User: The target is an anti-sigma factor antagonist from unclassified Lentisphaerota, possibly a single domain of it: MSFQSKNMIQVSKRLDASNVGEFKTESLSSLKNEKKGIIINFSETTFLDSAGLGALVSILKMAAQSDNKKIALASLSKQVRQIFELTKLYRLFDIFDTVEEAQAFLEK

The starting antibody Fv, numbered sequentially along each chain, is: VH: EVQLVQSGAEVKKPGSSVKVSCKASGYTSTNVLINWVRQAPGQGLEWMGEIFPKWGSPFYAQKFQGRVTITADKSTSTAYMELSSLRSEDTAVYYCARAERPSSFFLGFSYWGQGTTVTVSS VL: DIQMTQSPSSLSASVGDRVTITCRISENIFLGLAWYQQKPGKAPKLLIYAASNLEDGVPSRFSGSGSGTDFTLTISSLQPEDFATYYCQHNFVPPLTFGQGTKLEIK

In silico complex, binder last:
């Protein structure tokens, strides 16, 4: 039986100042333990603020410094997509429609 | 191997429009930004804008805002750049280009189209 | 907008010389700088990305250094095929801009 949290981080309904600390801790721990990188799953997420965006950029920076490990974002909702379009952060992240596509990207 | 193949050379009159295509072939993905760069005769490289084909989200250099339209057709793996209200100073070679991977985070453009010469003369 | 100053604008050198081209950026772009080579009638070719990473298939005589605002491309021993124009480009956030170019001529 596999828990999906080995290389995958499930984001809750929100990613904001109220939970960003726990998110960063979980994500950085997973990044340390996974050679090829991690998946951040947004399938349940409908709200993302500047604290959440800052955490994502911090994790990306750490991955680049850790043997250029990959960060794949998966299953963005329309609301989260709009934030990435507004901020142009789609330029920084590898974005996939599904976790399956994100996993295939990591295995490359 | 990824290849970017552009439409052929064009001769245009001032005031008209041009639409250049850039078709990706080989192992391709809609997650990869497509960039447009031009080069006037004897001049340097000038970035015009980009598109994220997955979302159809363009971003334009300020100089071309209002005259350039960049689009993508995911089903054909083709991006388009349309420049309107052409002037003689728009005479240039127009390139499409992309990075090796979906994100462009600190990556350069590993793949370039062959270039499309656009000549604007009366 | 981020301003880029590439120097020199042209350079003459002999085969075997060490050549250095610089790119100065008006804002901190971290490692977000690439170097390209362009020969007449051809599309540009990527040499260096992320300031110092050599693109696959590029000869090891090419190297990049720098971070932040000051970046350098070095050719350690110039070869005849290195006659070309060289461009730096920042690619951290749009708008992505190129330096004005350095034309390298072989004596």
């Amino acid at each position: 039986m596999s828990f999906q949290s080995k290389n995958m981080i499930q984001v809750s309904k929100r990613l904001d100042a109220s939970n960003v600390g726990e998110f960063k801790t979980e994500s950085l721990s997973s990044l340390k333990n996974e050679k090829k990188g991690i998946i951040i799953n947004f399938s349940e997420t409908t709200f993302l603020d500047s604290a959440g965006l800052g955490a994502l950029v911090s994790i990306l920076k750490m991955a680049a410094q850790s043997d250029n490990k990959k960060i794949a974002l998966a299953s963005l909702s329309k609301q989260v997509r709009q934030i990435f379009e507004l901020t142009k952060l789609y330029r920084l992240f590898d974005i996939f429609d599904t976790v399956e596509e994100a996993q295939a990207f990591l295995e490359k | 191997e990824v290849q970017l193949v552009q439409s052929g050379a064009e001769v245009k009159k001032p005031g008209s429009s041009v639409k250049v295509s850039c078709k990706a072939s080989g192992y391709t993905s809609t997650n990869v930004l497509i960039n447009w760069v031009r080069q006037a005769p004897g001049q340097g490289l000038e970035w015009m804008g980009e598109i994220f084909p997955k979302w159809g989200s363009p971003f334009y250099a300020q100089k071309f805002q209002g005259r350039v339209t960049i689009t993508a057709d995911k089903s054909t793996s083709t991006a388009y750049m349309e420049l309107s209200s052409l002037r003689s100073e728009d005479t240039a070679v127009y390139y499409c280009a992309r990075a090796e991977r979906p994100s462009s985070f600190f990556l350069g453009f590993s793949y370039w189209g062959q270039g499309t010469t656009v000549t604007v003369s009366s | 907008d981020i301003q880029m100053t590439q120097s020199p604008s042209s350079l003459s050198a002999s085969v075997g010389d060490r050549v250095t081209i610089t790119c100065r950026i008006s804002e901190n772009i971290f490692l977000g700088l690439a170097w390209y080579q362009q020969k007449p009638g051809k599309a540009p070719k990527l040499l260096i990305y992320a300031a110092s990473n050599l693109e696959d298939g590029v000869p090891s005589r090419f190297s990049g250094s720098g971070s932040g605002t000051d970046f350098t491309l070095t050719i350690s021993s110039l070869q005849p095929e290195d006659f070309a124009t060289y461009y730096c480009q920042h690619n951290f956030v749009p708008p992505l801009t190129f330096g004005q170019g350095t034309k390298l001529e072989i004596k």

All structures and binding effects here are predicted, not measured.

What do heavy-chain p.Trp55Pro and p.Ser57His do together in CDR-H2?

Expert: Predicted binding is greatly reduced. In the template, the best design so far, Trp55 lies against target Leu76, Arg81, Phe84, Glu85, Tyr90 and Ile95, while Ser57 hydrogen-bonds to Glu85 and touches Tyr90. Proline probably cannot cover that broad patch, but the mutant has no reliable pose and the two effects cannot be separated.

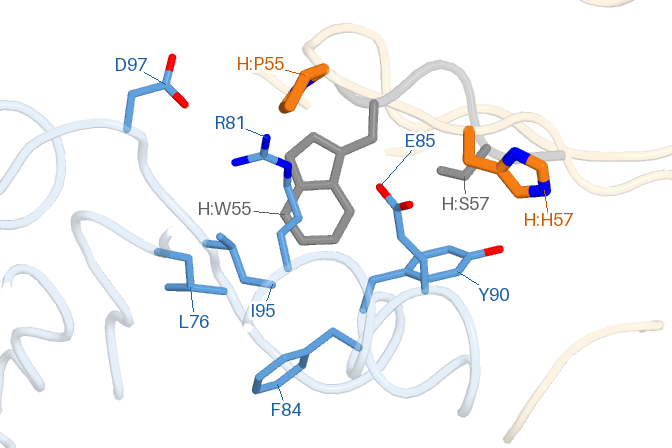
Heavy-chain p.Trp55Pro and p.Ser57His near target Phe84, Glu85 and Tyr90, with old side chains gray, new ones orange and target residues blue. The close-ups each come from a single predicted structure, whose polar contacts are dashed; some don't hold up in repeat predictions, and the text doesn't count them.

User: What about heavy-chain p.Ser104Asp in CDR-H3?

Expert: This is computed to be unfavorable. Ser104 hydrogen-bonds to both the backbone and side chain of target Arg91. Aspartate might seem a natural partner for arginine, but it cannot donate a hydrogen bond as the hydroxyl does. That explanation is tentative, since the mutant's placement is uncertain.

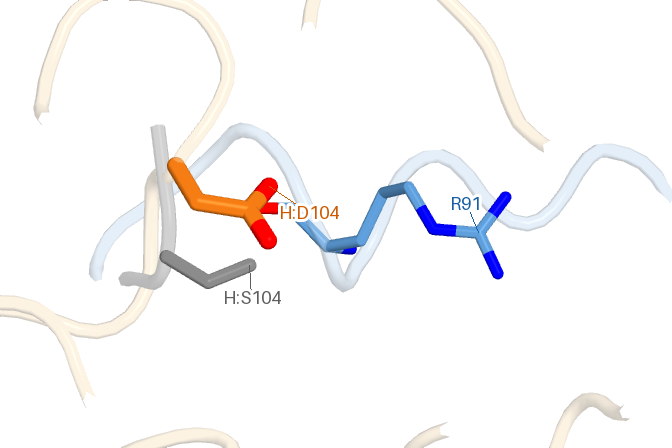
Heavy-chain p.Ser104Asp beside target Arg91.

User: And heavy-chain p.Glu50Met in CDR-H2?

Expert: The mutant is a far poorer predicted binder. Glu50 rests against target Arg91 and forms a salt bridge with it. A long, uncharged methionine may sit badly beside that positive charge, though no dependable pose shows this.

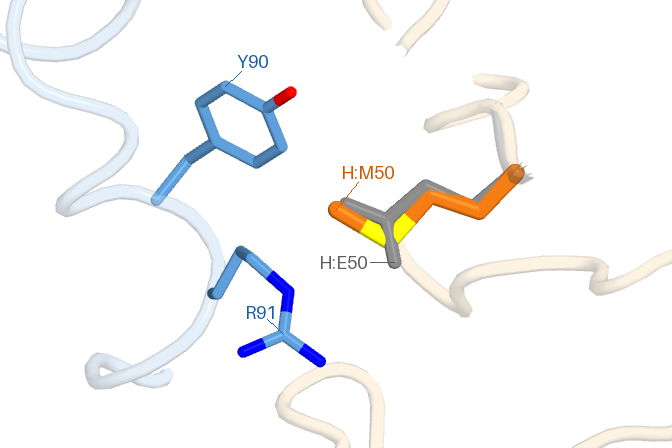
Heavy-chain p.Glu50Met, laid onto the template's pose, with target Tyr90 and Arg91.

User: Suppose heavy-chain p.Glu50Lys is combined with heavy-chain p.Leu33Ile in CDR-H1?

Expert: The pair is predicted to weaken binding sharply. In the template, Leu33 contacts target Tyr90 and Arg91. Isoleucine branches differently, and lysine replaces Arg91's acidic partner with a like charge. Repulsion is plausible, but the pose is unresolved and neither mutation is isolated.

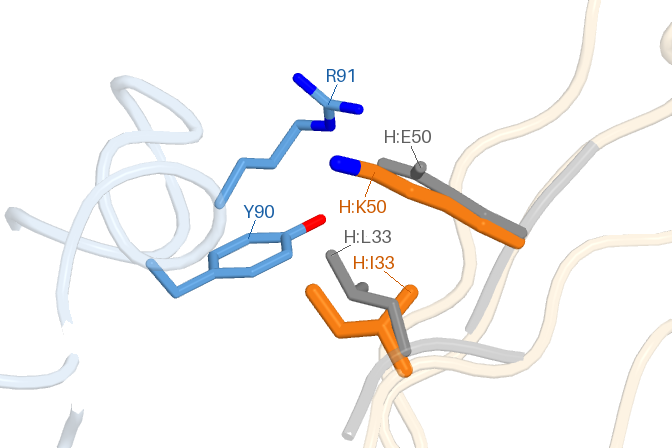
Heavy-chain p.Glu50Lys and p.Leu33Ile, laid onto the template's pose, with target Tyr90 and Arg91.

User: How does light-chain p.Phe92Thr in CDR-L3 fare?

Expert: Predicted binding is essentially unchanged. Both residues hydrogen-bond to target Arg91 through their backbone, which suggests the phenyl ring adds little. Heavy-chain Phe106 and light-chain Phe30 gain contact with target Lys61, without a net benefit.

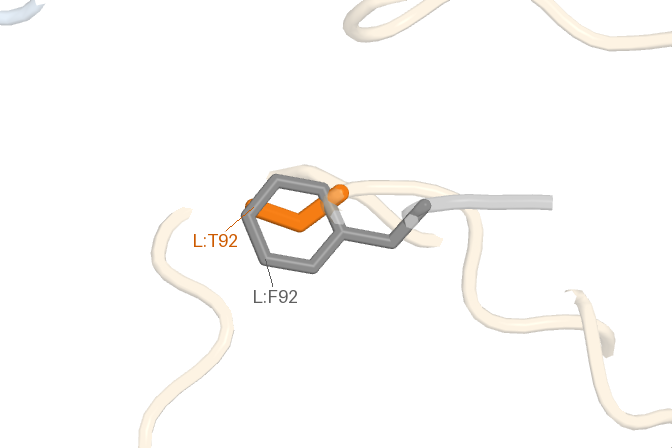
Light-chain p.Phe92Thr, with no target residue close enough to draw.

User: What happens with heavy-chain p.Asn31Glu in CDR-H1 plus light-chain p.Leu96Trp in CDR-L3?

Expert: Together they are expected to reduce affinity. Asn31 hydrogen-bonds to the backbone of target Ile95, and Leu96 only grazes target Arg91. Glutamate might disrupt the bond, or tryptophan might crowd the arginine. Without a trustworthy pose, the cause stays open.

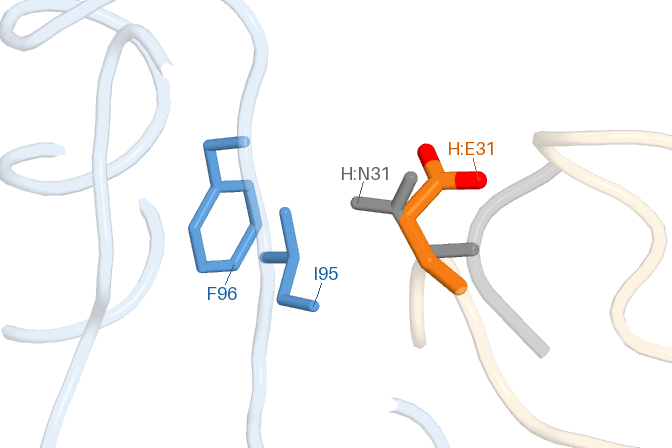
Heavy-chain p.Asn31Glu near target Ile95 and Phe96.

User: What about light-chain p.Phe92Tyr with p.Pro94Leu, both in CDR-L3?

Expert: Predicted binding is improved, and this mutant becomes the template. Tyr92 only brushes target Arg91, losing the backbone hydrogen bond, while Leu94 leans on Arg91 as proline did. Leucine may suit the arginine's aliphatic stem, but the contacts do not explain the gain or assign it to either mutation.

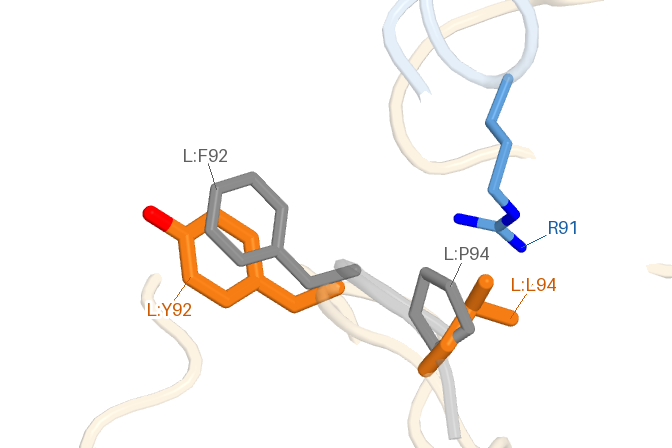
Light-chain p.Phe92Tyr and p.Pro94Leu around target Arg91.

User: How does heavy-chain p.Phe52Leu in CDR-H2 compare?

Expert: It is a poorer predicted binder. Leucine still meets target Tyr90, but heavy-chain Leu33 loses that contact and heavy-chain Ser57 loses its hydrogen bond to target Glu85. A flat aromatic ring probably fits against Tyr90 better than a branched aliphatic group.

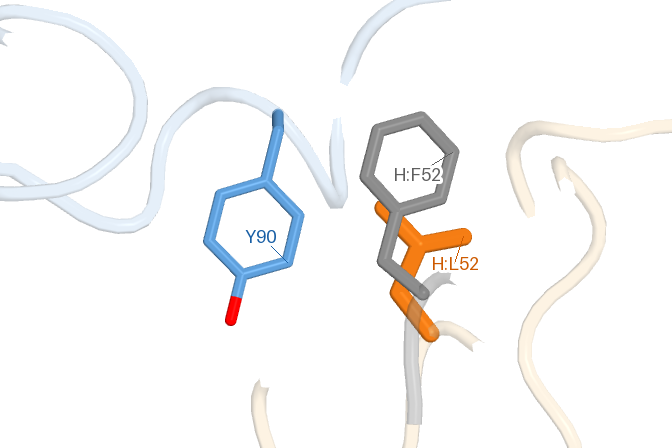
Heavy-chain p.Phe52Leu against target Tyr90.

User: And heavy-chain p.Glu50Val with p.Pro102Leu, in CDR-H2 and CDR-H3?

Expert: Predicted binding stays about level, so the template is kept. Val50 has no lasting target contact, giving up the Arg91 salt bridge. Leu102 retains proline's contact with target Asp94, adds a backbone hydrogen bond to it and reaches Ile95. Light-chain Asn91 also gains a backbone bond to target Arg91.

These gains may offset the loss, or compact valine may be easier to accommodate than methionine or lysine. Either way, the salt bridge appears dispensable in this setting.

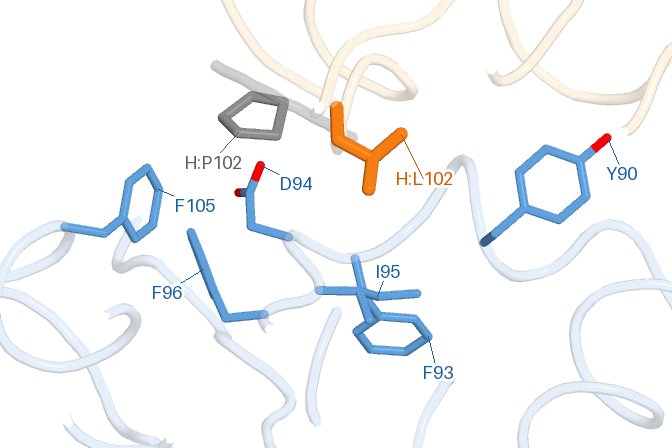
Heavy-chain p.Pro102Leu near target Phe93, Asp94 and Ile95.

User: What do heavy-chain p.Phe52Tyr and p.Ser57Val do in CDR-H2?

Expert: They are expected to enhance affinity, and both enter the template. Tyr52 keeps an aromatic ring against target Tyr90. Val57 trades serine's hydrogen bond to target Glu85 for packing against that residue, and still touches Tyr90, although heavy-chain Leu33 no longer does. More nonpolar cover here may outweigh the lost bond, but the credit belongs to the pair.

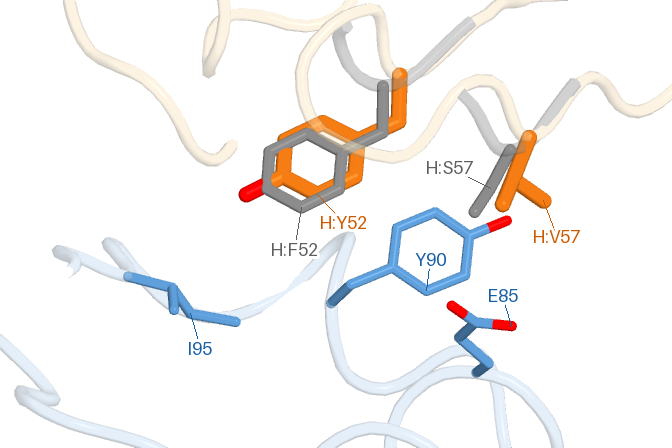
Heavy-chain p.Phe52Tyr and p.Ser57Val near target Glu85, Tyr90 and Ile95.

User: What about light-chain p.Tyr92Lys?

Expert: The mutation is computed to be roughly neutral and is not kept. Lysine, like tyrosine, makes only glancing contact with target Arg91, so neither side chain seems to engage much of the target.

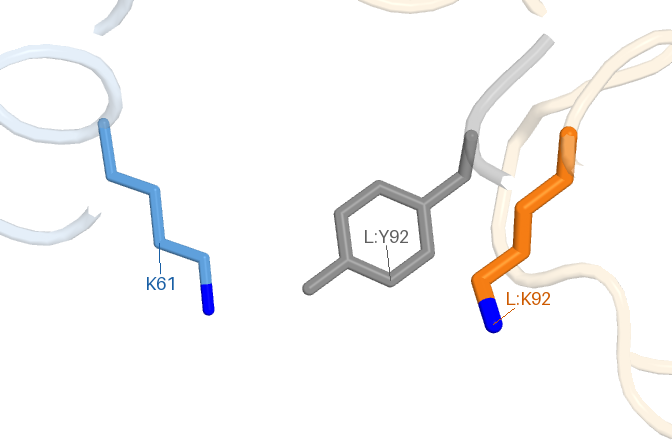
Light-chain p.Tyr92Lys near target Lys61.

User: And heavy-chain p.Tyr27Ser in CDR-H1 with light-chain p.Leu31Arg in CDR-L1?

Expert: Predicted binding hardly moves, and the template stands. Tyr27 only skims target Lys108, and serine gives up even that. Neither residue at light-chain 31 holds a persistent contact. Both positions seem peripheral.

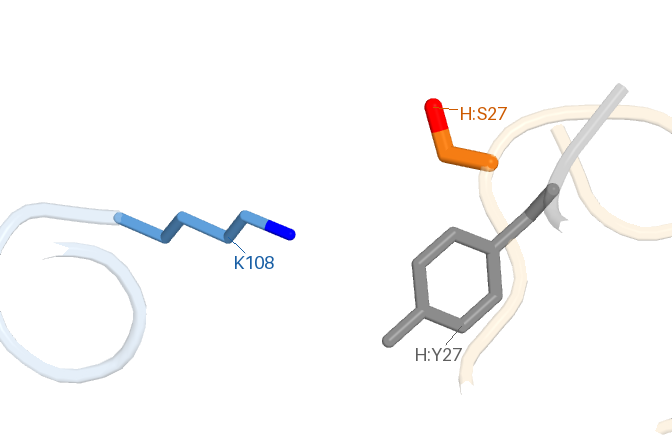
Heavy-chain p.Tyr27Ser near target Lys108.

User: What does heavy-chain p.Phe105Ile do in CDR-H3?

Expert: It leaves predicted binding much the same and is not adopted. Phenylalanine rests on target Leu60 and Leu92, whereas isoleucine scarcely reaches Leu92. Heavy-chain Glu50 also stops packing against target Arg91. The contacts do not explain why these losses cost so little.

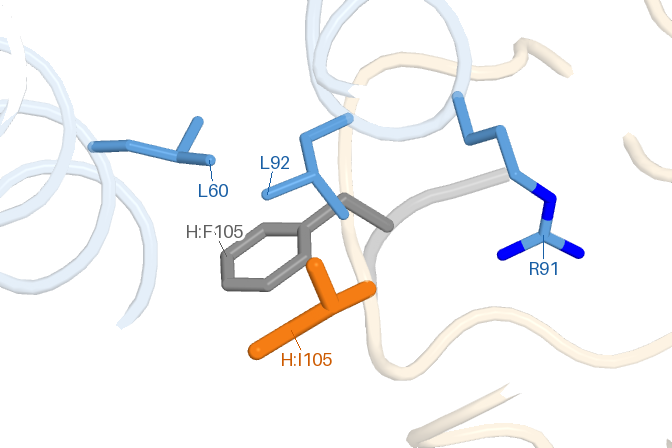
Heavy-chain p.Phe105Ile near target Leu60, Arg91 and Leu92.

User: How about light-chain p.Tyr92Trp?

Expert: This is predicted to strengthen binding, and it joins the template. Where tyrosine merely brushed target Arg91, tryptophan restores the backbone hydrogen bond and lies against target Val57 and Lys61. Threonine made that bond without any benefit, so the likelier advantage is the large indole covering valine and the lysine's aliphatic stem. Light-chain Phe30 also gains target Gln65, and heavy-chain Arg101 gains target Lys70.

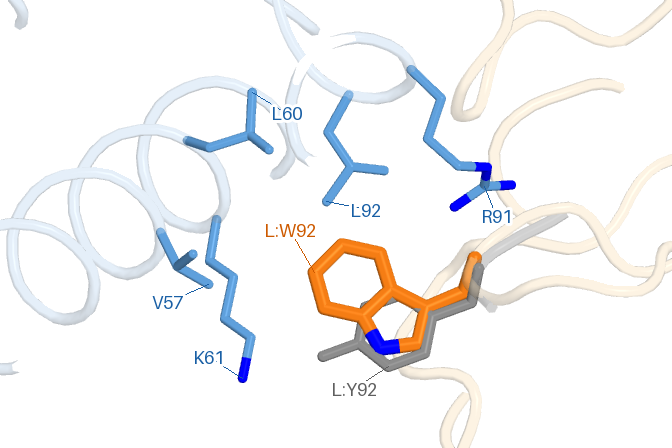
Light-chain p.Tyr92Trp with target Val57, Lys61 and Arg91.

User: What happens with heavy-chain p.Pro102Asn?

Expert: Predicted binding is practically unchanged, so proline stays. In this template it contacts the target's Phe105. Asparagine instead makes a backbone hydrogen bond to target Asp94, as leucine did, probably because both have the amide hydrogen that proline lacks. The pose shifts, and heavy-chain Asn31 gains target Phe96, but light-chain Phe30 leaves target Lys61 and Gln65. The changes may cancel out.

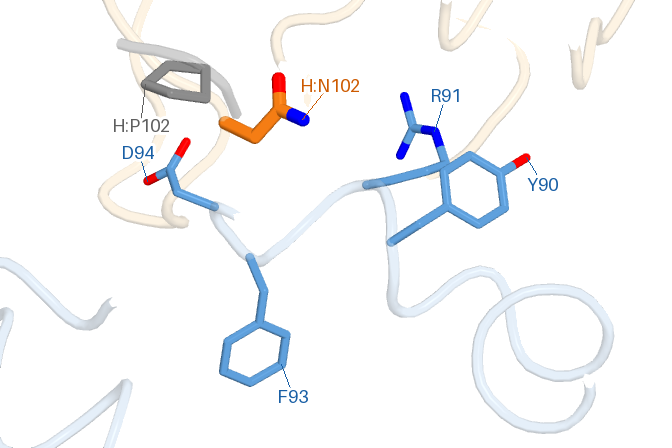
Heavy-chain p.Pro102Asn near target Phe93 and Asp94, with the template laid onto the mutant's pose.

User: And heavy-chain p.Pro102Asn together with p.Phe105Ile?

Expert: The combination is computed to make little difference, like each mutation alone, and is not carried forward. Asn102 bonds to target Asp94 through its backbone and touches Phe93, while Ile105 contacts target Leu92 but not Leu60. Heavy-chain Tyr27 gains the target's Phe105, but light-chain Trp92 loses its bond to target Arg91. Again, contacts seem to be exchanged without net gain.

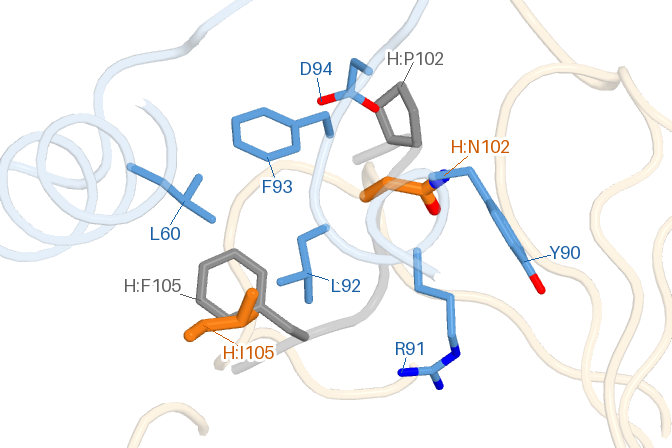
Heavy-chain p.Pro102Asn and p.Phe105Ile near target Leu60, Leu92, Phe93 and Asp94, with the template laid onto the mutant's pose.

User: Which design is best overall?

Expert: The current template, carrying heavy-chain p.Phe52Tyr and p.Ser57Val and light-chain p.Phe92Trp and p.Pro94Leu, is a far better predicted binder than the start, with a confidently modelled interface.

Its sequence is: VH: EVQLVQSGAEVKKPGSSVKVSCKASGYTSTNVLINWVRQAPGQGLEWMGEIYPKWGVPFYAQKFQGRVTITADKSTSTAYMELSSLRSEDTAVYYCARAERPSSFFLGFSYWGQGTTVTVSS VL: DIQMTQSPSSLSASVGDRVTITCRISENIFLGLAWYQQKPGKAPKLLIYAASNLEDGVPSRFSGSGSGTDFTLTISSLQPEDFATYYCQHNWVLPLTFGQGTKLEIK

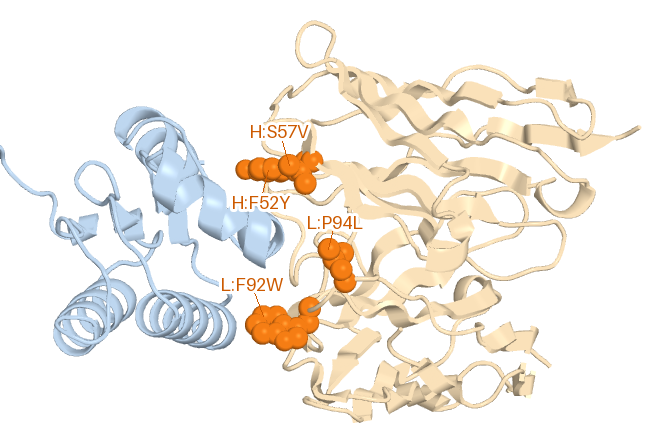
The final complex, with the target pale blue, the binder pale orange and side chains that differ from the start as orange spheres.

User: What does this target want from a binder?

Expert: The predictions favor aromatic and nonpolar cover around target Tyr90: an aromatic ring at heavy-chain 52, tyrosine there paired with valine at 57, and tryptophan retained at 55 across the patch around Phe84. They also favor tryptophan at light-chain 92, reaching target Val57 and Lys61.

Target Arg91 is the other focus. The best design meets it with backbone hydrogen bonds from light-chain Asn91 and Trp92, and with packing from light-chain Leu94 and heavy-chain Leu33. It keeps heavy-chain Glu50 and Ser104, although their original bonds to Arg91 are no longer evident. Nearby, heavy-chain Asn31 and Ser103 hydrogen-bond to the target backbone, and heavy-chain Lys54 pairs with target Asp97.

Heavy-chain 27, 102 and 105 and light-chain 31 tolerate the substitutions tried. The predictions disfavor heavy-chain Met50, Leu52 and Asp104. They also disfavor, as pairs, heavy-chain Pro55 with His57, heavy-chain Ile33 with Lys50, and heavy-chain Glu31 with light-chain Trp96.